# Side-chain mutations in a minibinder directed at a CBS-domain protein

The starting design is a helical minibinder of 64 residues, and the model finds no reliable way to seat it on its target, a signal transduction protein with CBS domains from Pseudomonadota. All structures and binding outcomes here are computer predictions, based on a model's assessment of the interface, and none is measured.

Target sequence: MSKPAVSELILHRSPIVMRDTATVLEACKIMQKHRIGAIIVVDEEKRPVGIFTGRDAVNRVLAKGLDGRRTLLSAVMTAKPDCVSPDWVTLDALRQMSDCGYRHLPVVKDGKIVGLVSRGDFRLMDQVRLDEETGYWERI

Starting design: SMTWEEKLIKLAVRYYRKEGLSEEEIARRALILAYFVAERFGVDFDPDRFVERVMEELREEDRQ

Folding the sequences together gives this model.
């Protein structure tokens, strides 16, 4: 059996998207309600144009003294975010997220959002790393 | 003591069943974690046999 592809993990899962004209406050409420760390930002034609994260809310809005009720996602999002295709090996996507400090990677096919890879779905990887440092995992 | 595969299988089944994932979804995530562990510790494993063992573990927990 080959390593699982991203397509196999995103089946039946749709990321939450919001317009680039939505406010930061609206996005933060959605992230809180759904317990997610990222919103995929789309234009009027529903094309992906950016990503906005909880980290962005802290660093680009609150720390800058901006009013989230009036600040649009287009002003503070990461435009043209790194994305992966459904054909990527999932482990490679997780590695890139770790290397680049991303917790989320949009999955795009033919210009359309088809999913989102979230590091939170694999939080056992953090447990394996911790157990390695403490010697908890037994060797074969 | 348990092999790393046995330990990983038990941990993954417990975590992902709690999240309401299907058996197939649990097996896929467990397999990804197995590749992560194998790469990190420089060991090899049989992916097909590993998935069979995940399915066996899922069925054993259902009987208990």

Each round mutates the reference, meaning the best design so far, and is judged against it.

1. Mutating tyrosine 35 to glutamine and arginine 40 to asparagine, both in the binder's second helix, lowers predicted affinity. An aromatic ring and a positive charge give way to neutral amides. Neither design settles convincingly on the target, so contacts cannot explain the decline.

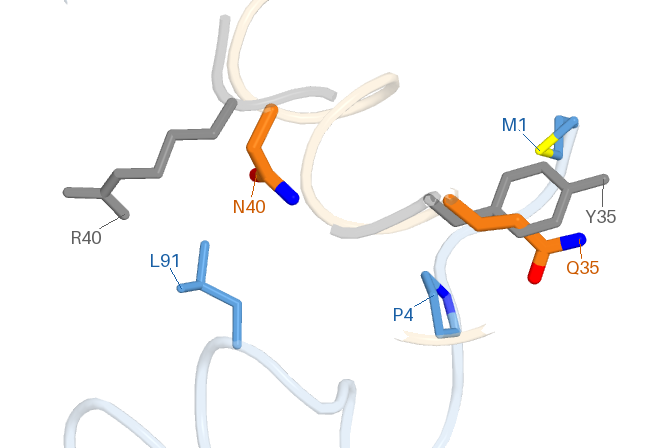
Tyrosine 35 to glutamine and arginine 40 to asparagine near target Met1, Pro4 and Leu91, with the old binder laid onto the new pose (old side chains gray, new ones orange, target residues blue). These views use one predicted model apiece and draw its polar contacts as dashes; the discussion ignores those that don't recur across predictions.

2. With leucine 31 to proline, also in the second helix, computed binding goes up sharply. The binder now has a defined pose, with Pro31 resting against the target's Met1 and Pro4. Proline usually strains a helix, but here its compact ring may suit the target's N-terminal loop, or its rigidity may reshape the helix favorably. This variant becomes the reference.

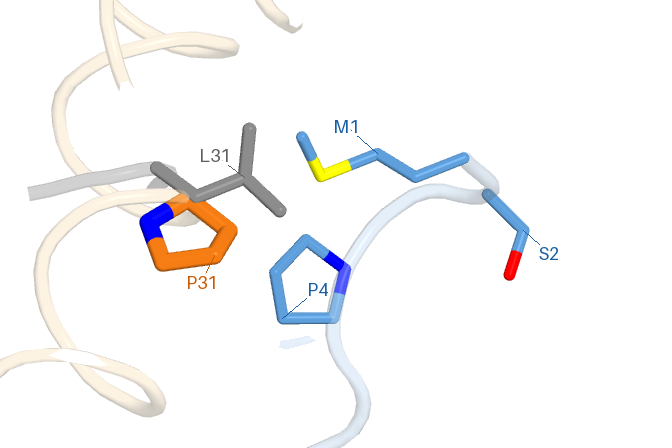
Leucine 31 to proline beside target Met1, Ser2 and Pro4.

3. Alanine 12 to phenylalanine in the first helix, with phenylalanine 41 to glutamate in the second, is expected to hurt badly. Ala12 only grazes the target's Leu124, while Phe41 lies against its Val128 and Glu132; the variant has no dependable pose. A ring may not fit at 12, and a carboxylate at 41 could repel the target's Glu132.

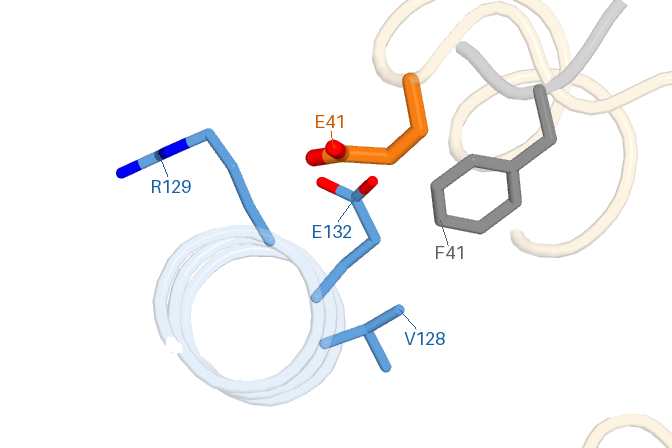
Phenylalanine 41 to glutamate near target Val128, Arg129 and Glu132, with the variant laid onto the earlier design's pose.

4. The second-helix pair arginine 28 to threonine and phenylalanine 36 to asparagine underperforms heavily in silico. In the reference, Arg28 hydrogen-bonds to the backbone of target Glu8 and leans on Glu8 and Leu11, and Phe36 covers target Leu91 and Met125. The pose becomes uncertain, plausibly because a small amide cannot cover that hydrophobic patch, although the shortening at 28 may contribute.

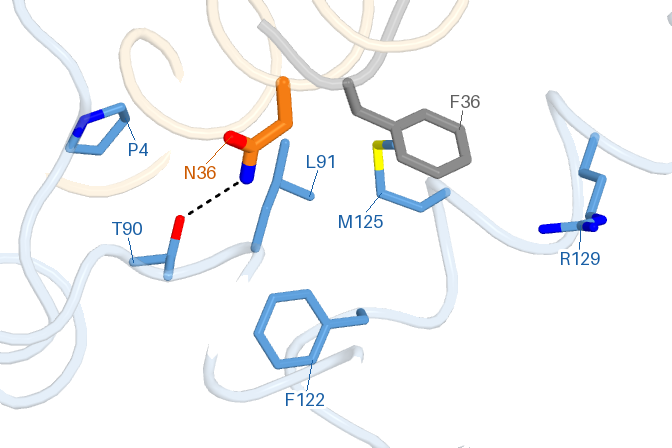
Phenylalanine 36 to asparagine among target residues including Leu91, Phe122 and Met125.

5. Predicted affinity is far lower with leucine 33 to alanine and tyrosine 35 to glutamine, again in the second helix. Leu33 ordinarily meets target Leu124 and Met125, while Tyr35 lies along target Met1 through Pro4 and hydrogen-bonds to the Met1 backbone. Both mutations remove nonpolar surface, which may be why the model can no longer place the binder.

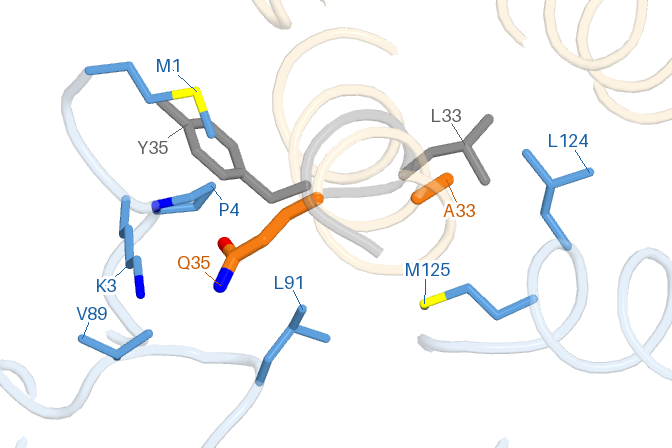
Leucine 33 to alanine and tyrosine 35 to glutamine near target Met1, Lys3, Pro4, Leu124 and Met125.

6. When leucine 8 goes to tyrosine in the first helix and phenylalanine 36 to aspartate in the second, computed binding drops steeply. No trustworthy pose remains to replace the contacts of Leu8 with target Val128 and of Phe36 with target Leu91 and Met125. Burying a charge at 36 is probably costly, though the bulkier Tyr8 could also interfere.

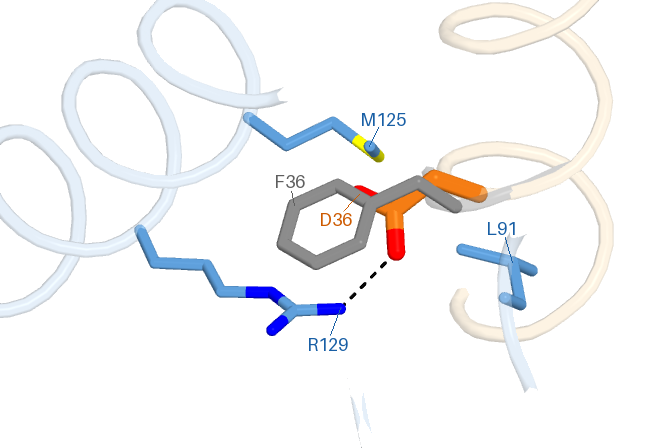
Phenylalanine 36 to aspartate near target Leu91, Met125 and Arg129.

7. Tyrosine 15 to phenylalanine in the first helix, with phenylalanine 36 to tryptophan in the second, is expected to help. Phe15 keeps the tyrosine's contact with target Leu124 and adds Arg123. Trp36 still covers target Leu91 and Met125 but also reaches Val128 and Arg129. Broader aromatic packing is a likely explanation, though the credit cannot be divided. Both mutations enter the reference.

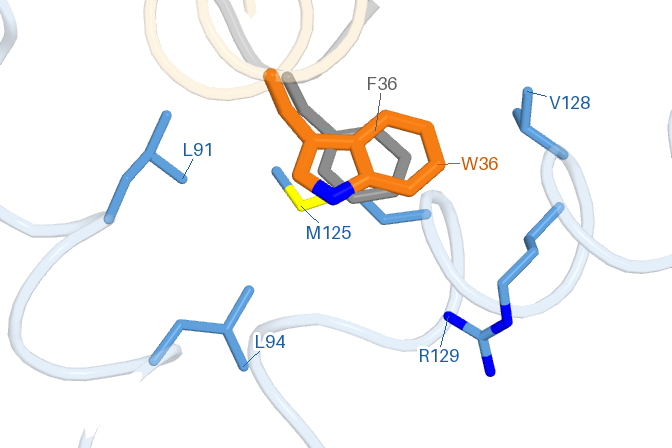
Phenylalanine 36 to tryptophan among target Leu91, Leu94, Met125, Val128 and Arg129.

8. Changing proline 31 to glycine and phenylalanine 41 to arginine in the second helix leaves predicted affinity much lower. The reference sets Pro31 on target Met1 and Phe41 on target Val128 and Glu132, whereas the variant cannot be positioned with confidence. Glycine offers neither packing surface nor rigidity, and arginine, despite the acidic neighbor, may be a poor substitute for a hydrophobic ring.

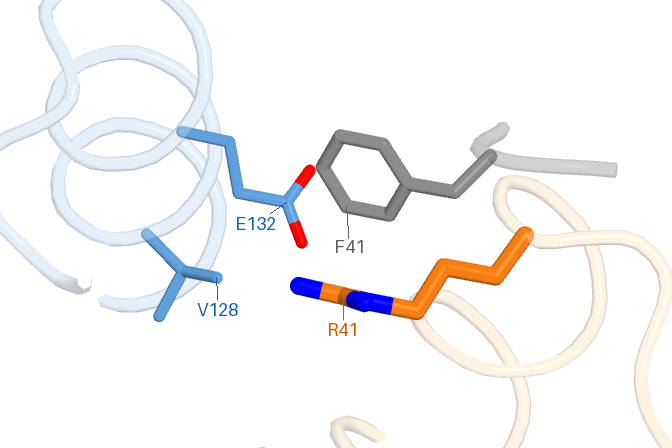
Phenylalanine 41 to arginine beside target Val128 and Glu132.

9. Glutamate 19 to valine in the first helix, together with proline 31 to glutamate, underperforms in silico by a wide margin. Val19 loses the salt bridge to target Arg123 and finds no lasting partner. Glu31 touches target Pro4 instead of Met1 and brings its charge near the target's Glu8. Binder Arg29 gains a salt bridge and a backbone hydrogen bond to target Asp121, but binder Leu8 and Arg40 leave target Val128 and Arg129, respectively. The losses and the repulsion seem to outweigh the gain.

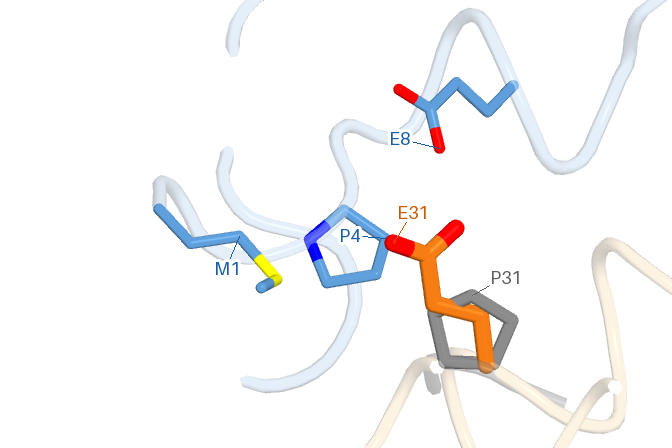
Proline 31 to glutamate near target Met1, Pro4 and Glu8.

10. Computed binding goes down with glutamate 19 to tyrosine and, in the third helix, aspartate 48 to serine. Tyr19 lies against target Arg123 without the former salt bridge. Ser48 only brushes target Met1, whose backbone Asp48 hydrogen-bonds. Binder Arg29 trades target Leu9 for a salt bridge with Asp121, and binder Ile32 picks up target Leu91, apparently too little to offset the two lost polar links.

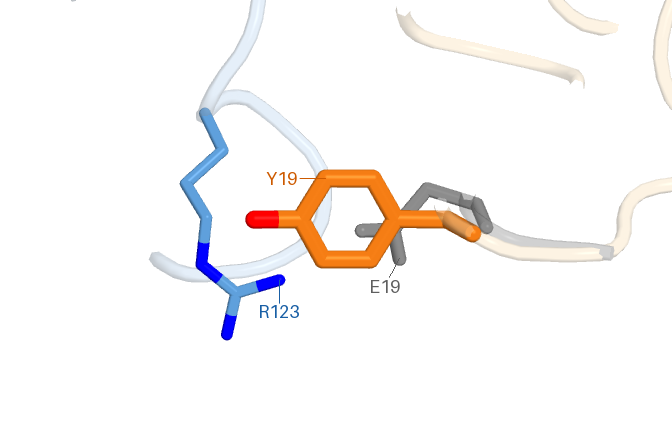
Glutamate 19 to tyrosine beside target Arg123.

11. Valine 43 to lysine, in the loop after the second helix, is expected to hurt severely. Val43 has no persistent contact with the target, yet the pose is lost. Interface contacts do not account for this; the valine may support the binder's own fold.

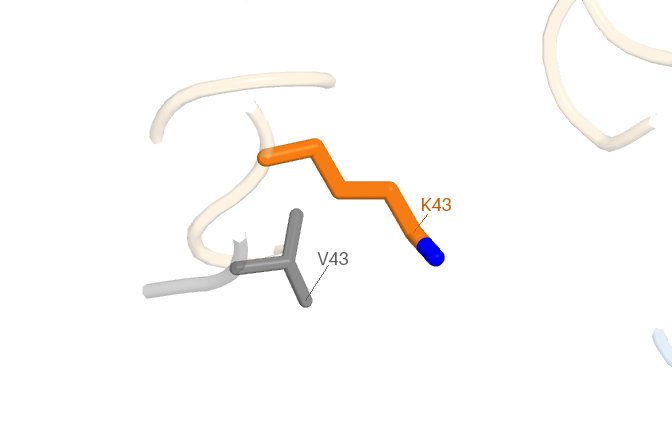
Valine 43 to lysine, with no target residue close enough to draw.

12. Mutating glutamate 39 to tyrosine in the second helix makes predicted affinity far lower. Glu39 forms salt bridges with the target's Lys3 and Arg95, whereas Tyr39 keeps only a hydrogen bond to Arg95. Binder Arg40 also loses its packing against target Arg129. This lone mutation suggests that a negative charge between the two basic residues matters greatly.

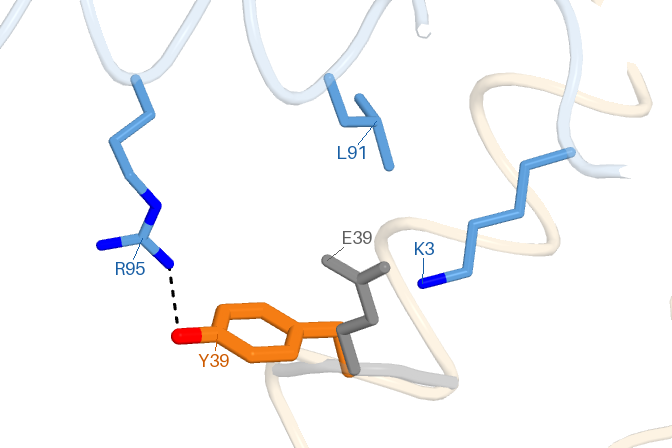
Glutamate 39 to tyrosine near target Lys3, Leu91 and Arg95.

13. Leucine 11 to valine in the first helix, with arginine 40 to asparagine in the second, outperforms the reference in silico. Leu11 skims target Leu124, Gln127, Val128 and Asp131, while the shorter Val11 settles against target Trp137. Asn40 hydrogen-bonds to target Arg129, replacing a contact between two positive side chains, and binder Val51 gains target Met1. Relieved repulsion and closer packing may both contribute. Asn40 also appears in round 1, but with a different partner and no defined pose. Both mutations are carried forward.

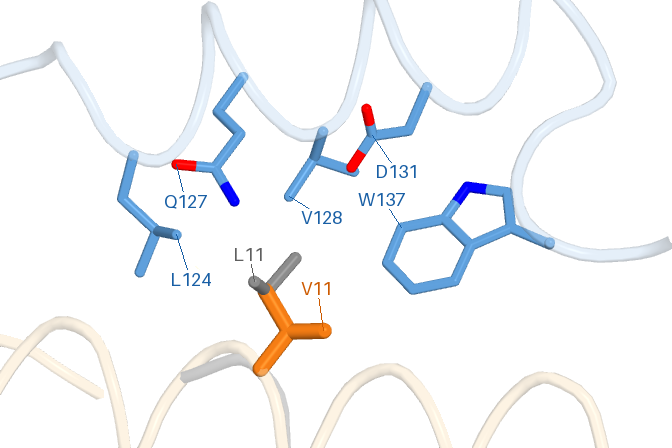
Leucine 11 to valine among target Leu124, Gln127, Val128, Asp131 and Trp137.

14. Predicted affinity is lower after lysine 18 to arginine in the first helix and asparagine 40 to tyrosine. Neither residue at 18 engages the target consistently. Tyr40 packs against target Arg129 but gives up the hydrogen bond. Binder Lys7 also loses its bond to the backbone of target Ile140, and binder Val51 leaves target Met1. A small polar group seems to suit position 40 better than a ring.

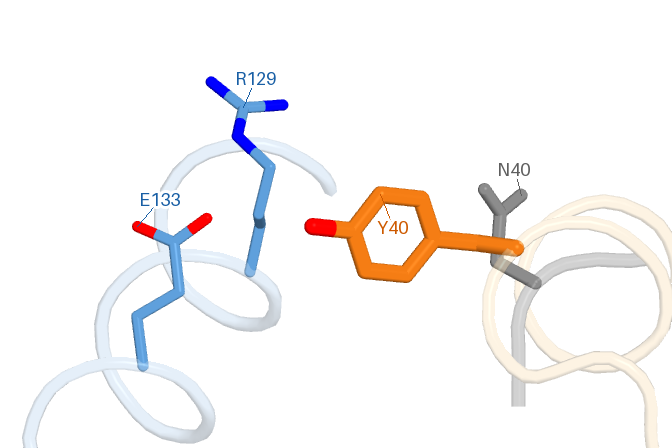
Asparagine 40 to tyrosine near target Arg129 and Glu133.

15. Tryptophan 4 to phenylalanine in the first helix and arginine 29 to glutamine in the second leave computed binding essentially unchanged. Phe4 retains the contact with target Trp137 but not the hydrogen bond to Glu132. Gln29 removes a positive charge near target Arg13 while loosening contact with target Leu9. The effects may be minor or may cancel, and the reference stands.

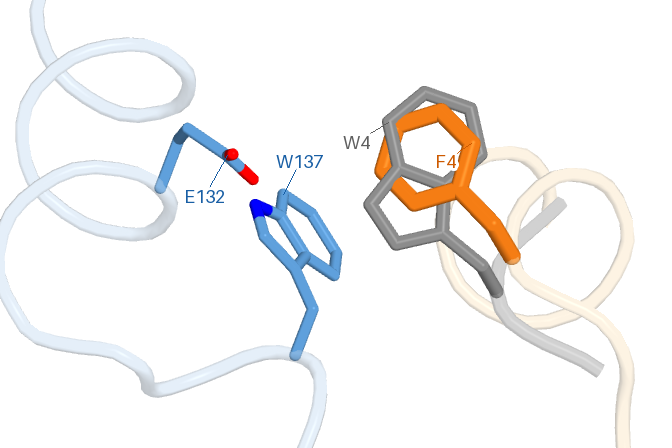
Tryptophan 4 to phenylalanine beside target Glu132 and Trp137.

16. The variant with arginine 28 to leucine and tryptophan 36 to tyrosine performs about like the reference in silico. Leu28 still meets target Glu8 and Leu11, without the backbone hydrogen bond. Tyr36 keeps target Leu91 and Met125 and exchanges Val128 and Arg129 for Leu94, while binder Leu33 and Phe41 take up Val128 and Arg129, respectively. The patch appears to accept different aromatic rings, with neighbors filling in. Neither mutation is retained.

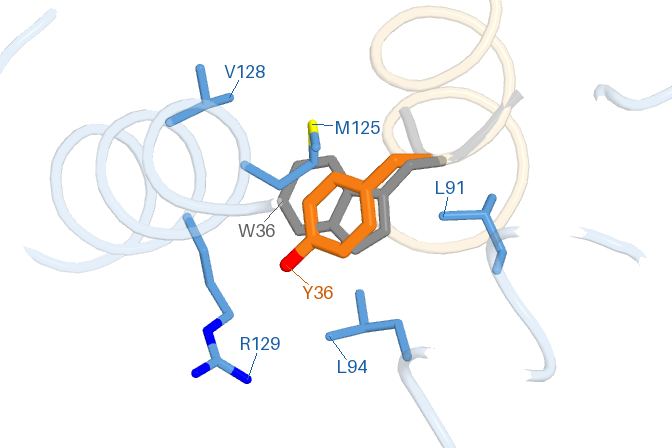
Tryptophan 36 to tyrosine among target Leu91, Leu94, Met125, Val128 and Arg129.

17. Returning proline 31 to leucine while changing proline 47 to glutamate in the third helix sends computed binding far down. Pro31 sits on target Met1 and Pro4, and Pro47 only just reaches target Met1. The variant lacks a credible pose, as does the leucine-bearing starting design, which points toward position 31 without excluding an effect at 47.

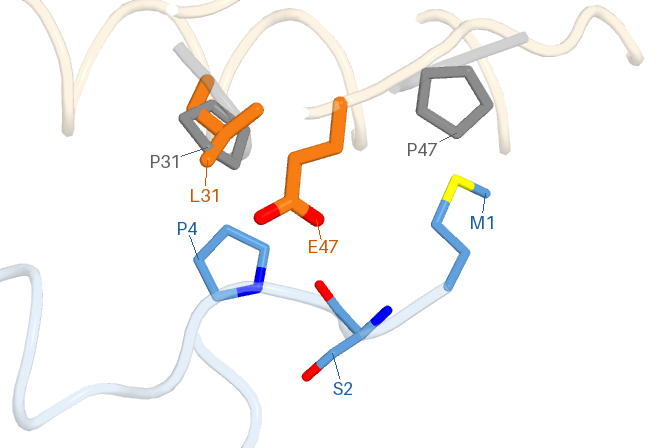
Proline 31 to leucine and proline 47 to glutamate near target Met1, Ser2 and Pro4.

18. Valine 43 to lysine, applied to the present reference, is expected to hurt greatly. As in round 11, the pose disappears although this loop residue has no steady target partner. The same result in two backgrounds supports an indirect role, perhaps in holding the binder's helices together.

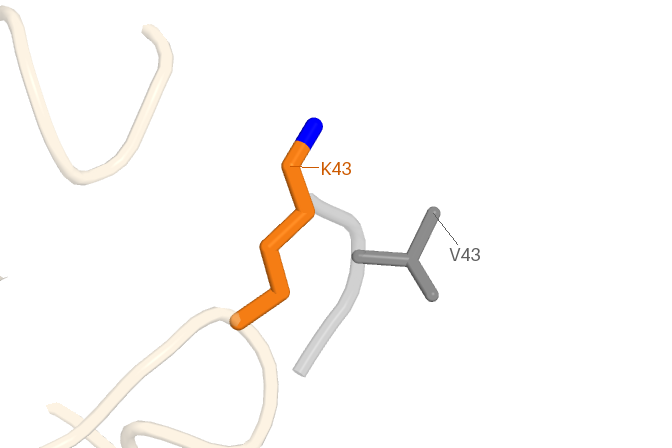
Valine 43 to lysine, with the variant laid onto the earlier design's pose and no target residue close enough to draw.

The best design overall comes from round 13. It carries Val11, Phe15, Pro31, Trp36 and Asn40, has a confidently modelled interface, and far outperforms the starting design in silico.

Final design: SMTWEEKLIKVAVRFYRKEGLSEEEIARRAPILAYWVAENFGVDFDPDRFVERVMEELREEDRQ

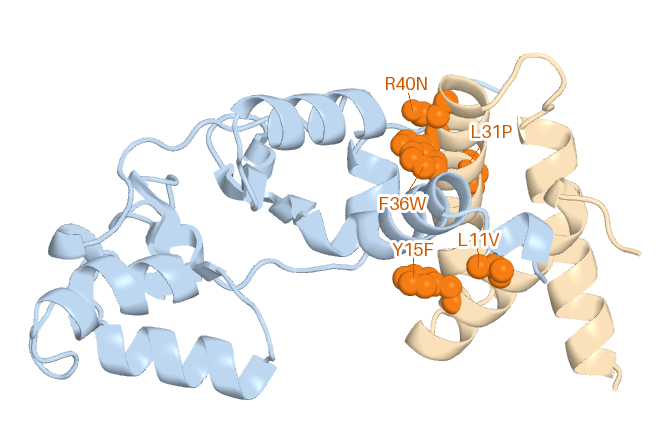
The final complex, with the target pale blue, the binder pale orange and side chains that differ from the start as orange spheres.

The predictions favor a binder whose second helix spans the target's N-terminal segment and the hydrophobic patch around its Leu91 and Met125. Proline at binder position 31 is the one gain traced to a single mutation, and alongside it Tyr35, Asp48 and Val51 gather around target Met1. The patch appears to want an aromatic ring at 36, flanked by nonpolar Ile32 and Leu33, with Phe41 against target Val128. From the first helix, Trp4, Lys7, Leu8 and Val11 meet target Trp137, while Phe15 and Tyr16 cover target Leu124.

Around this packing, the predictions favor acids facing the target's basic residues, most clearly Glu39 against Lys3 and Arg95, and probably Glu19 against Arg123. A neutral amide at 40 seems to suit target Arg129. Binder positions 4, 28 and 29 appear to allow some variation. The changes to avoid are replacing Pro31, removing the charge at 39 and putting lysine at 43. On the weaker evidence of paired mutations, the predictions also disfavor small polar residues at 35 or 36 and charges at 41.